# Tuning a nanobody against an Actinomycetota DNA-binding protein

A phenylalanine near the C-terminus of the target, a DNA-binding protein from Actinomycetota, sits among side chains from the nanobody's framework and all three of its CDR loops.

Target sequence: MTSPRDRAGGGDLPSGIGRPATRALEQAGITTLAAVSRHSAKELLALHGLGPKAIRVLTESLGERGLGFRVEDFQGTTP

Starting nanobody: EVQLVESGGGLVQPGGSLRLSCAASGFTFFLLESGWFRQAPGQEREFVAAIDTYNVNTDYSDSAEGRFTISRDNAKNTVYLQMNSLKPEDTGVYFCARQFLQDTGEIKTVWGQGTQVTVSS

That residue is target F74. Numbering is sequential along each chain and follows no antibody scheme. All structures and mutation effects here come from computation, and none was measured in the laboratory. Each trial mutates the current lead, initially the starting nanobody, and is compared with it.

## Trial 1: F30->N

Binder F30, in CDR1, rests against target R56 and T59. Asparagine here is computed to be unfavorable, and the lead stays. The variant cannot be placed reliably, but a small polar group probably covers this helix surface less well than a ring.

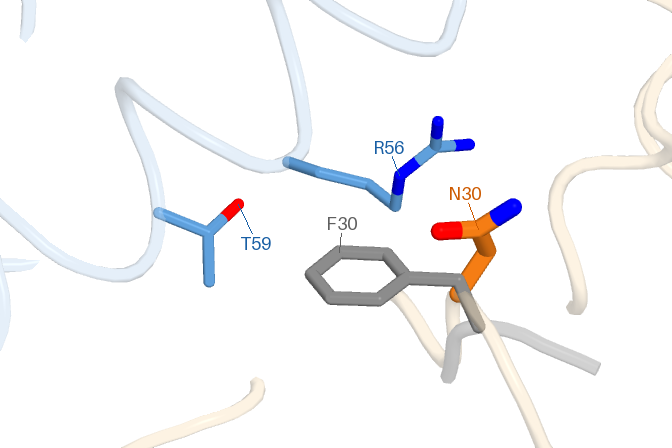
F30->N beside target R56 and T59, with the old side chain gray, the new one orange and target residues blue. Here and below, any dashes link polar atoms that lie close in one sampled model; the description keeps to bonds found in a majority of the models.

## Trial 2: I107->D

In CDR3, I107 lies against target K42 and L45. The aspartate variant is predicted to bind much more weakly and is dropped. Its binding geometry is uncertain. Although lysine offers an opposite charge, nonpolar contact with its carbon chain and with L45 may matter more.

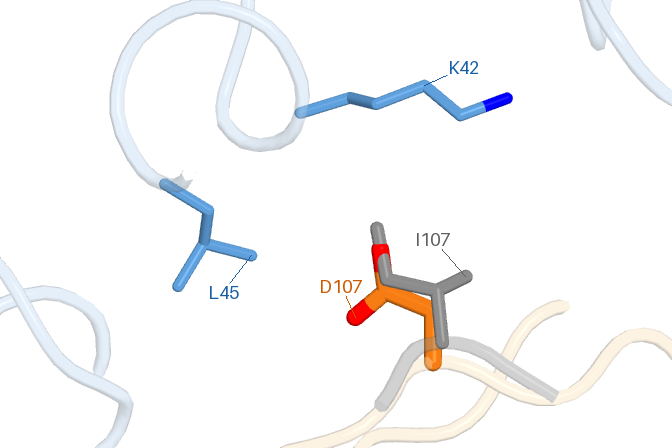
I107->D, laid onto the earlier design's pose, with target K42 and L45.

## Trial 3: Y54->R

Y54 in CDR2 contacts target T59, E60 and G63. Arginine is inferior by the score, so tyrosine stays. No dependable structure results, though a long, charged side chain may fit poorly this close to the helix, even with E60 nearby.

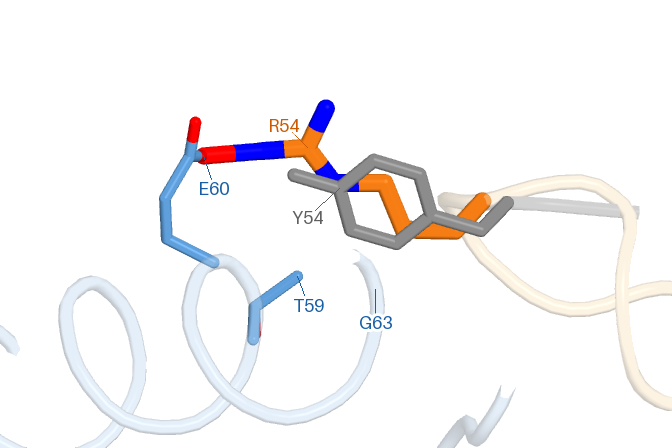
Y54->R with target T59, E60 and G63.

## Trial 4: A97->K/L101->W

Both positions belong to CDR3: A97 touches target F74, and L101 meets target L45, P52 and I55. The pair is expected to reduce affinity and is not kept. The modelled complex is unreliable. A buried charge or an oversized ring could be responsible, and the trial does not separate them.

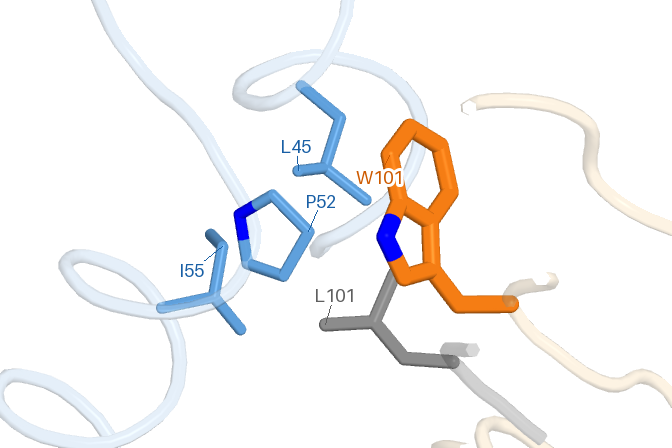
L101->W with target L45, P52 and I55.

## Trial 5: L32->F/D52->M

L32 in CDR1 sits against target A41, while D52 in CDR2 only grazes target G68, F69 and V71. Together the mutations are computed to be unfavorable, leaving the lead unchanged. Without a trustworthy placement, the contacts cannot say why.

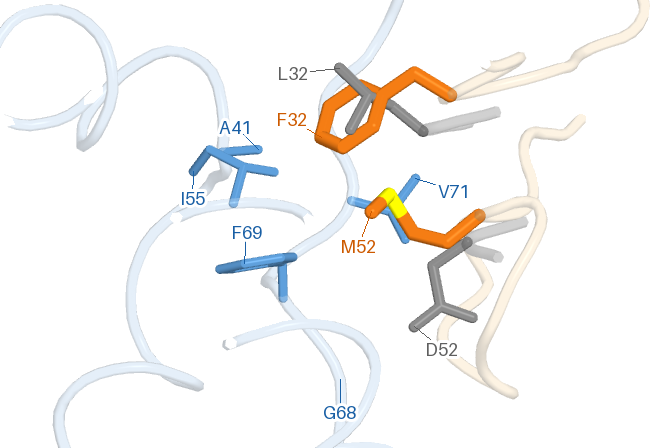
L32->F/D52->M with target A41, I55, G68, F69 and V71.

## Trial 6: E33->M

E33 in CDR1 lies against target V71 and F74. The methionine variant is predicted to bind more tightly and becomes the current lead. M33 touches the same residues, so the likely gain is chemical: a flexible, nonpolar chain suits these hydrophobic neighbors and avoids the cost of stripping water from a carboxylate.

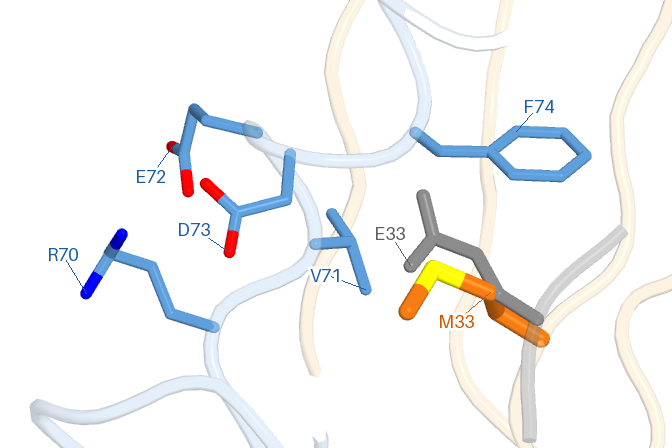
E33->M with target R70, V71, E72, D73 and F74.

## Trial 7: F30->G

This mutation removes the CDR1 ring that covers target R56 and T59. It is inferior by the score and is set aside. G30 makes no lasting contact. Binder F29 now leans on R56, and the backbone of binder L101 hydrogen-bonds to that arginine, but these gains apparently do not replace the ring.

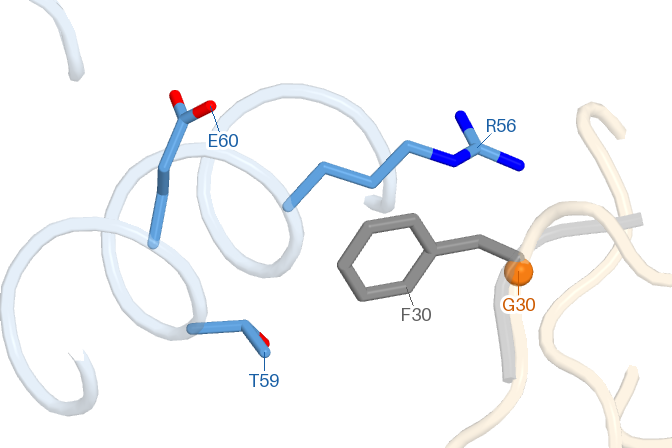
F30->G with target R56, T59 and E60.

## Trial 8: I107->E

Glutamate, one carbon longer than aspartate, replaces the CDR3 isoleucine next to target K42 and L45. It is expected to reduce affinity sharply, and I107 stays. No reliable complex emerges, but the two acid variants together suggest that this site needs nonpolar contact.

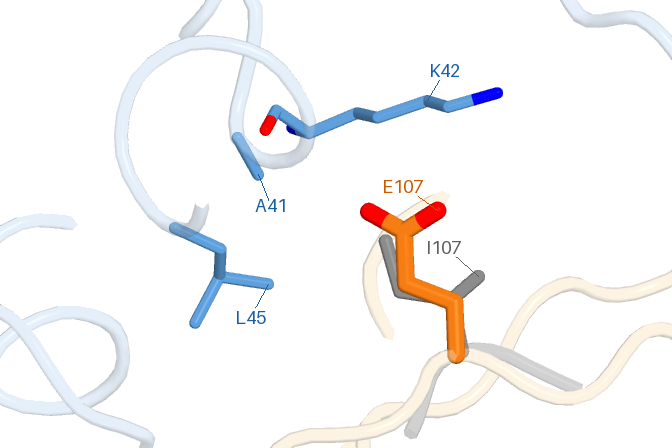
I107->E with target A41, K42 and L45.

## Trial 9: F30->W/L101->H

Binder F30 covers target R56 and T59, and binder L101 sits on target L45, P52 and I55. The double mutation is computed to be strongly unfavorable and is discarded. Its placement is doubtful. Histidine may be too polar for its patch, tryptophan too large, or both.

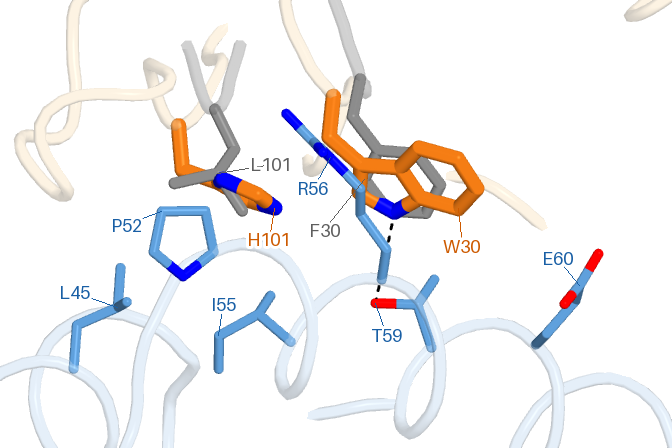
F30->W/L101->H with target L45, P52, I55, R56, T59 and E60.

## Trial 10: V56->I

V56 in CDR2 touches the target loop at G66 and L67. Isoleucine is about equal by the score, so the lead keeps valine. I56 has the same partners, suggesting that its extra carbon is tolerated but adds little.

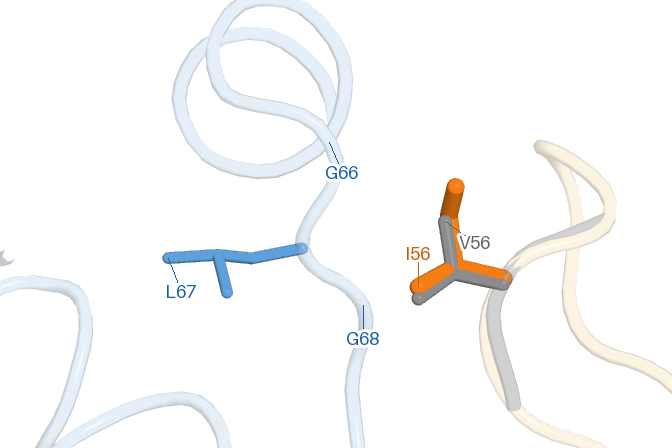
V56->I with target G66, L67 and G68.

## Trial 11: G35->F

G35, at the end of CDR1, makes only glancing contact with target F74. With phenylalanine, the nanobody is predicted to bind far more weakly, and glycine stays. The binding mode is unresolved, but the added ring plausibly takes up space that F74 needs.

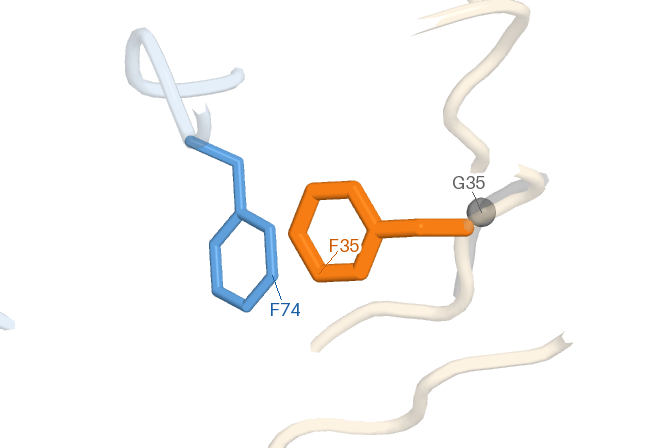
G35->F with target F74.

## Trial 12: G35->W

Tryptophan now replaces the same binder glycine at the edge of target F74. It is markedly inferior by the score and is rejected. The complex again cannot be modelled with confidence, and a second large ring giving this result supports crowding as the cause.

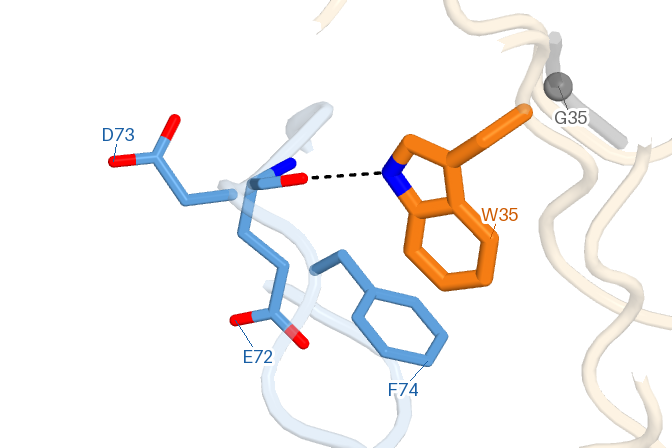
G35->W with target E72, D73 and F74.

## Trial 13: S34->Y

S34 in CDR1 just brushes target F74. Tyrosine is expected to reduce affinity and is not adopted. Y34 remains just as marginal to F74, so the contacts do not explain the loss.

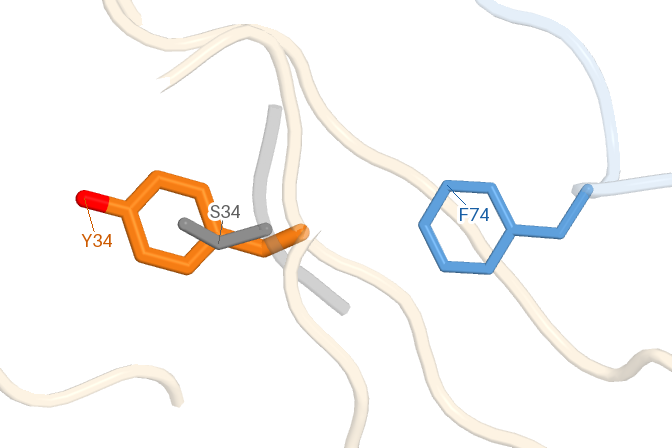
S34->Y with target F74.

## Trial 14: G35->M/V56->W

Binder G35 borders target F74, and binder V56 rests on target G66 and L67. The combination is computed to be highly unfavorable, so the lead holds. There is no dependable geometry to inspect. Crowding by M35 would match the other mutations of that glycine, although W56 may also contribute.

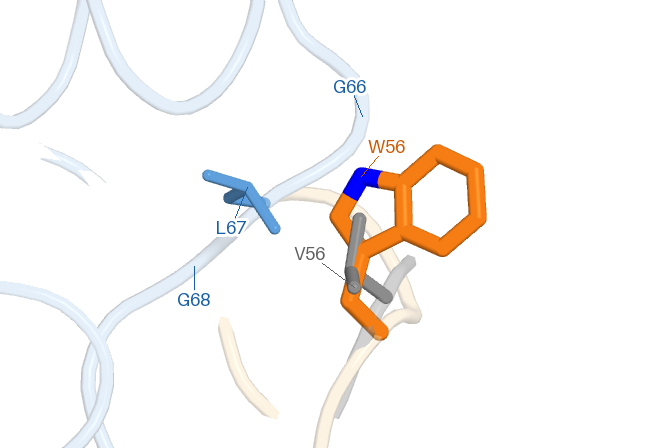
V56->W with target G66, L67 and G68.

## Trial 15: Y54->N

In the current lead, Y54 of CDR2 lies against target T59 and G63. The asparagine variant is predicted to bind much more tightly and takes over as lead, with M33 retained. N54 still touches G63 and now hydrogen-bonds to the backbone of target T59 and L67. Its short amide seems to bridge the helix and the following loop at a distance that suits neither tyrosine nor arginine.

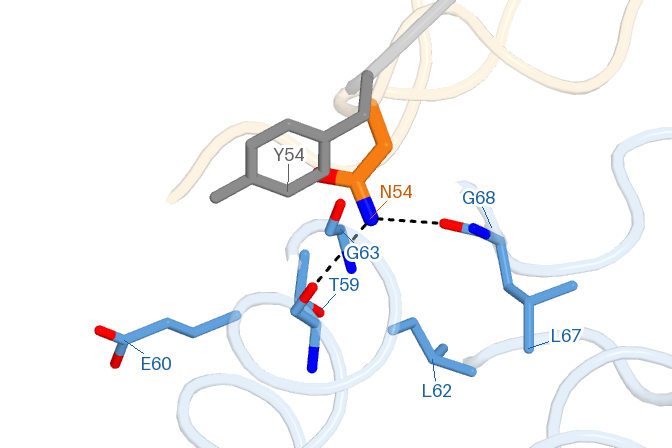
Y54->N with target T59, E60, L62, G63, L67 and G68.

## Trial 16: S34->G/Q102->Y

S34 in CDR1 skims target F74, and Q102 in CDR3 skims target P52. The pair is inferior by the score and is left behind. Both new residues stay peripheral. Binder M33, D52 and T53 gain contact with target E72, G68 and T59, respectively, so the contacts offer no clear reason for the decline.

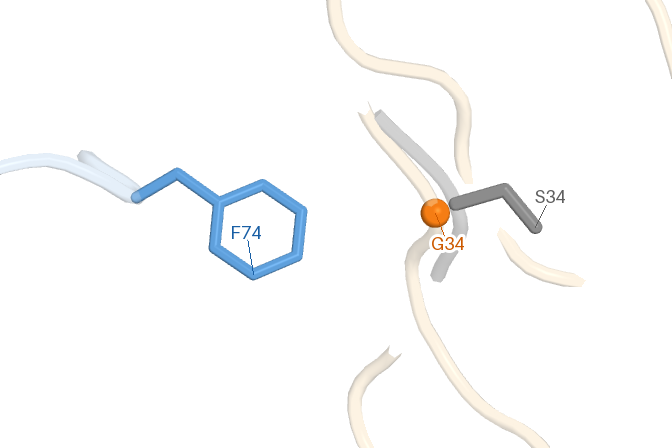
S34->G with target F74.

## Trial 17: T53->V/K108->L

T53 in CDR2 only lightly touches target T59, and K108 in CDR3 has no consistent target partner. The pair is expected to enhance affinity, and both mutations join the lead. V53 still only grazes T59, and L108 gains no partner. The contacts do not account for the improvement, and neither mutation can be credited alone.

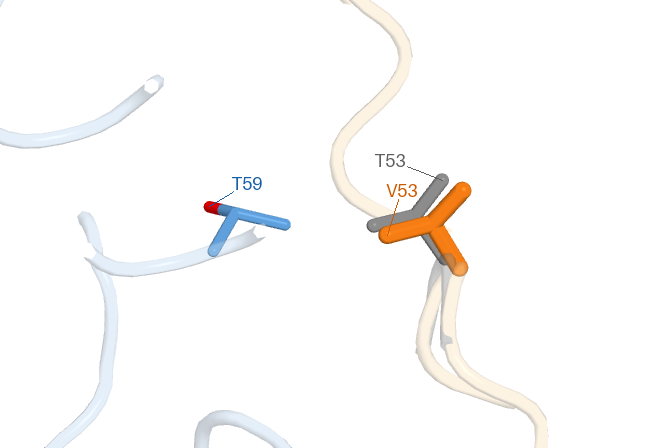
T53->V with target T59.

## The final design: E33->M/T53->V/Y54->N/K108->L

The lead from trial 17 is the best of the series. Its interface is modelled with confidence, and it is predicted to bind much more tightly than the starting nanobody.

Final nanobody: EVQLVESGGGLVQPGGSLRLSCAASGFTFFLLMSGWFRQAPGQEREFVAAIDVNNVNTDYSDSAEGRFTISRDNAKNTVYLQMNSLKPEDTGVYFCARQFLQDTGEILTVWGQGTQVTVSS

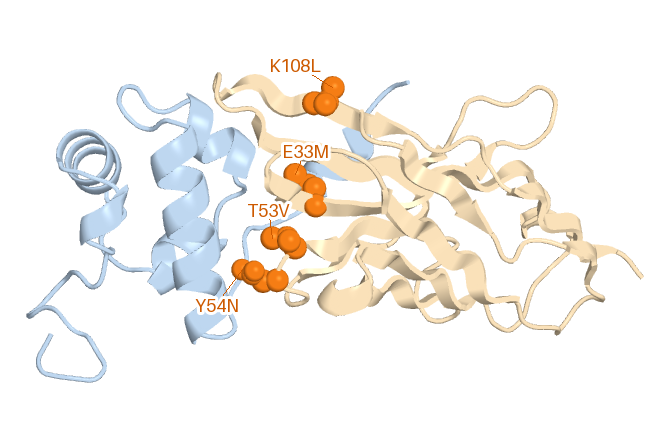
The whole final complex, with the target pale blue, the binder pale orange and side chains that differ from the start as orange spheres.

## What this target wants from a binder

The predictions favor a largely nonpolar pocket for target F74, lined by binder M33, F37, F47, A50, A97 and Q99. Methionine is preferred to glutamate at 33, and glycine to every larger residue tried at 35. Nearby, binder R45, T109 and W111 meet the target's tail from T77 to P79, although no trial tests them.

Along the target's helices, the models favor hydrophobic cover from binder F30 and I107. Binder L32 and L101 play a similar part but are mutated only in pairs, and binder D103 adds an untested salt bridge to target R56. Where the target exposes backbone, short amides appear to fit: binder N54 bonds to T59 and L67, and binder N57 to G68 and F69. Between them, position 56 accepts valine or isoleucine. Binder V53 and L108 are favored as a pair, for reasons that remain unclear.

The predictions argue most strongly against acids at binder position 107 and bulk at 35. They also disfavor small replacements for the ring at 30, arginine at 54 and tyrosine at 34.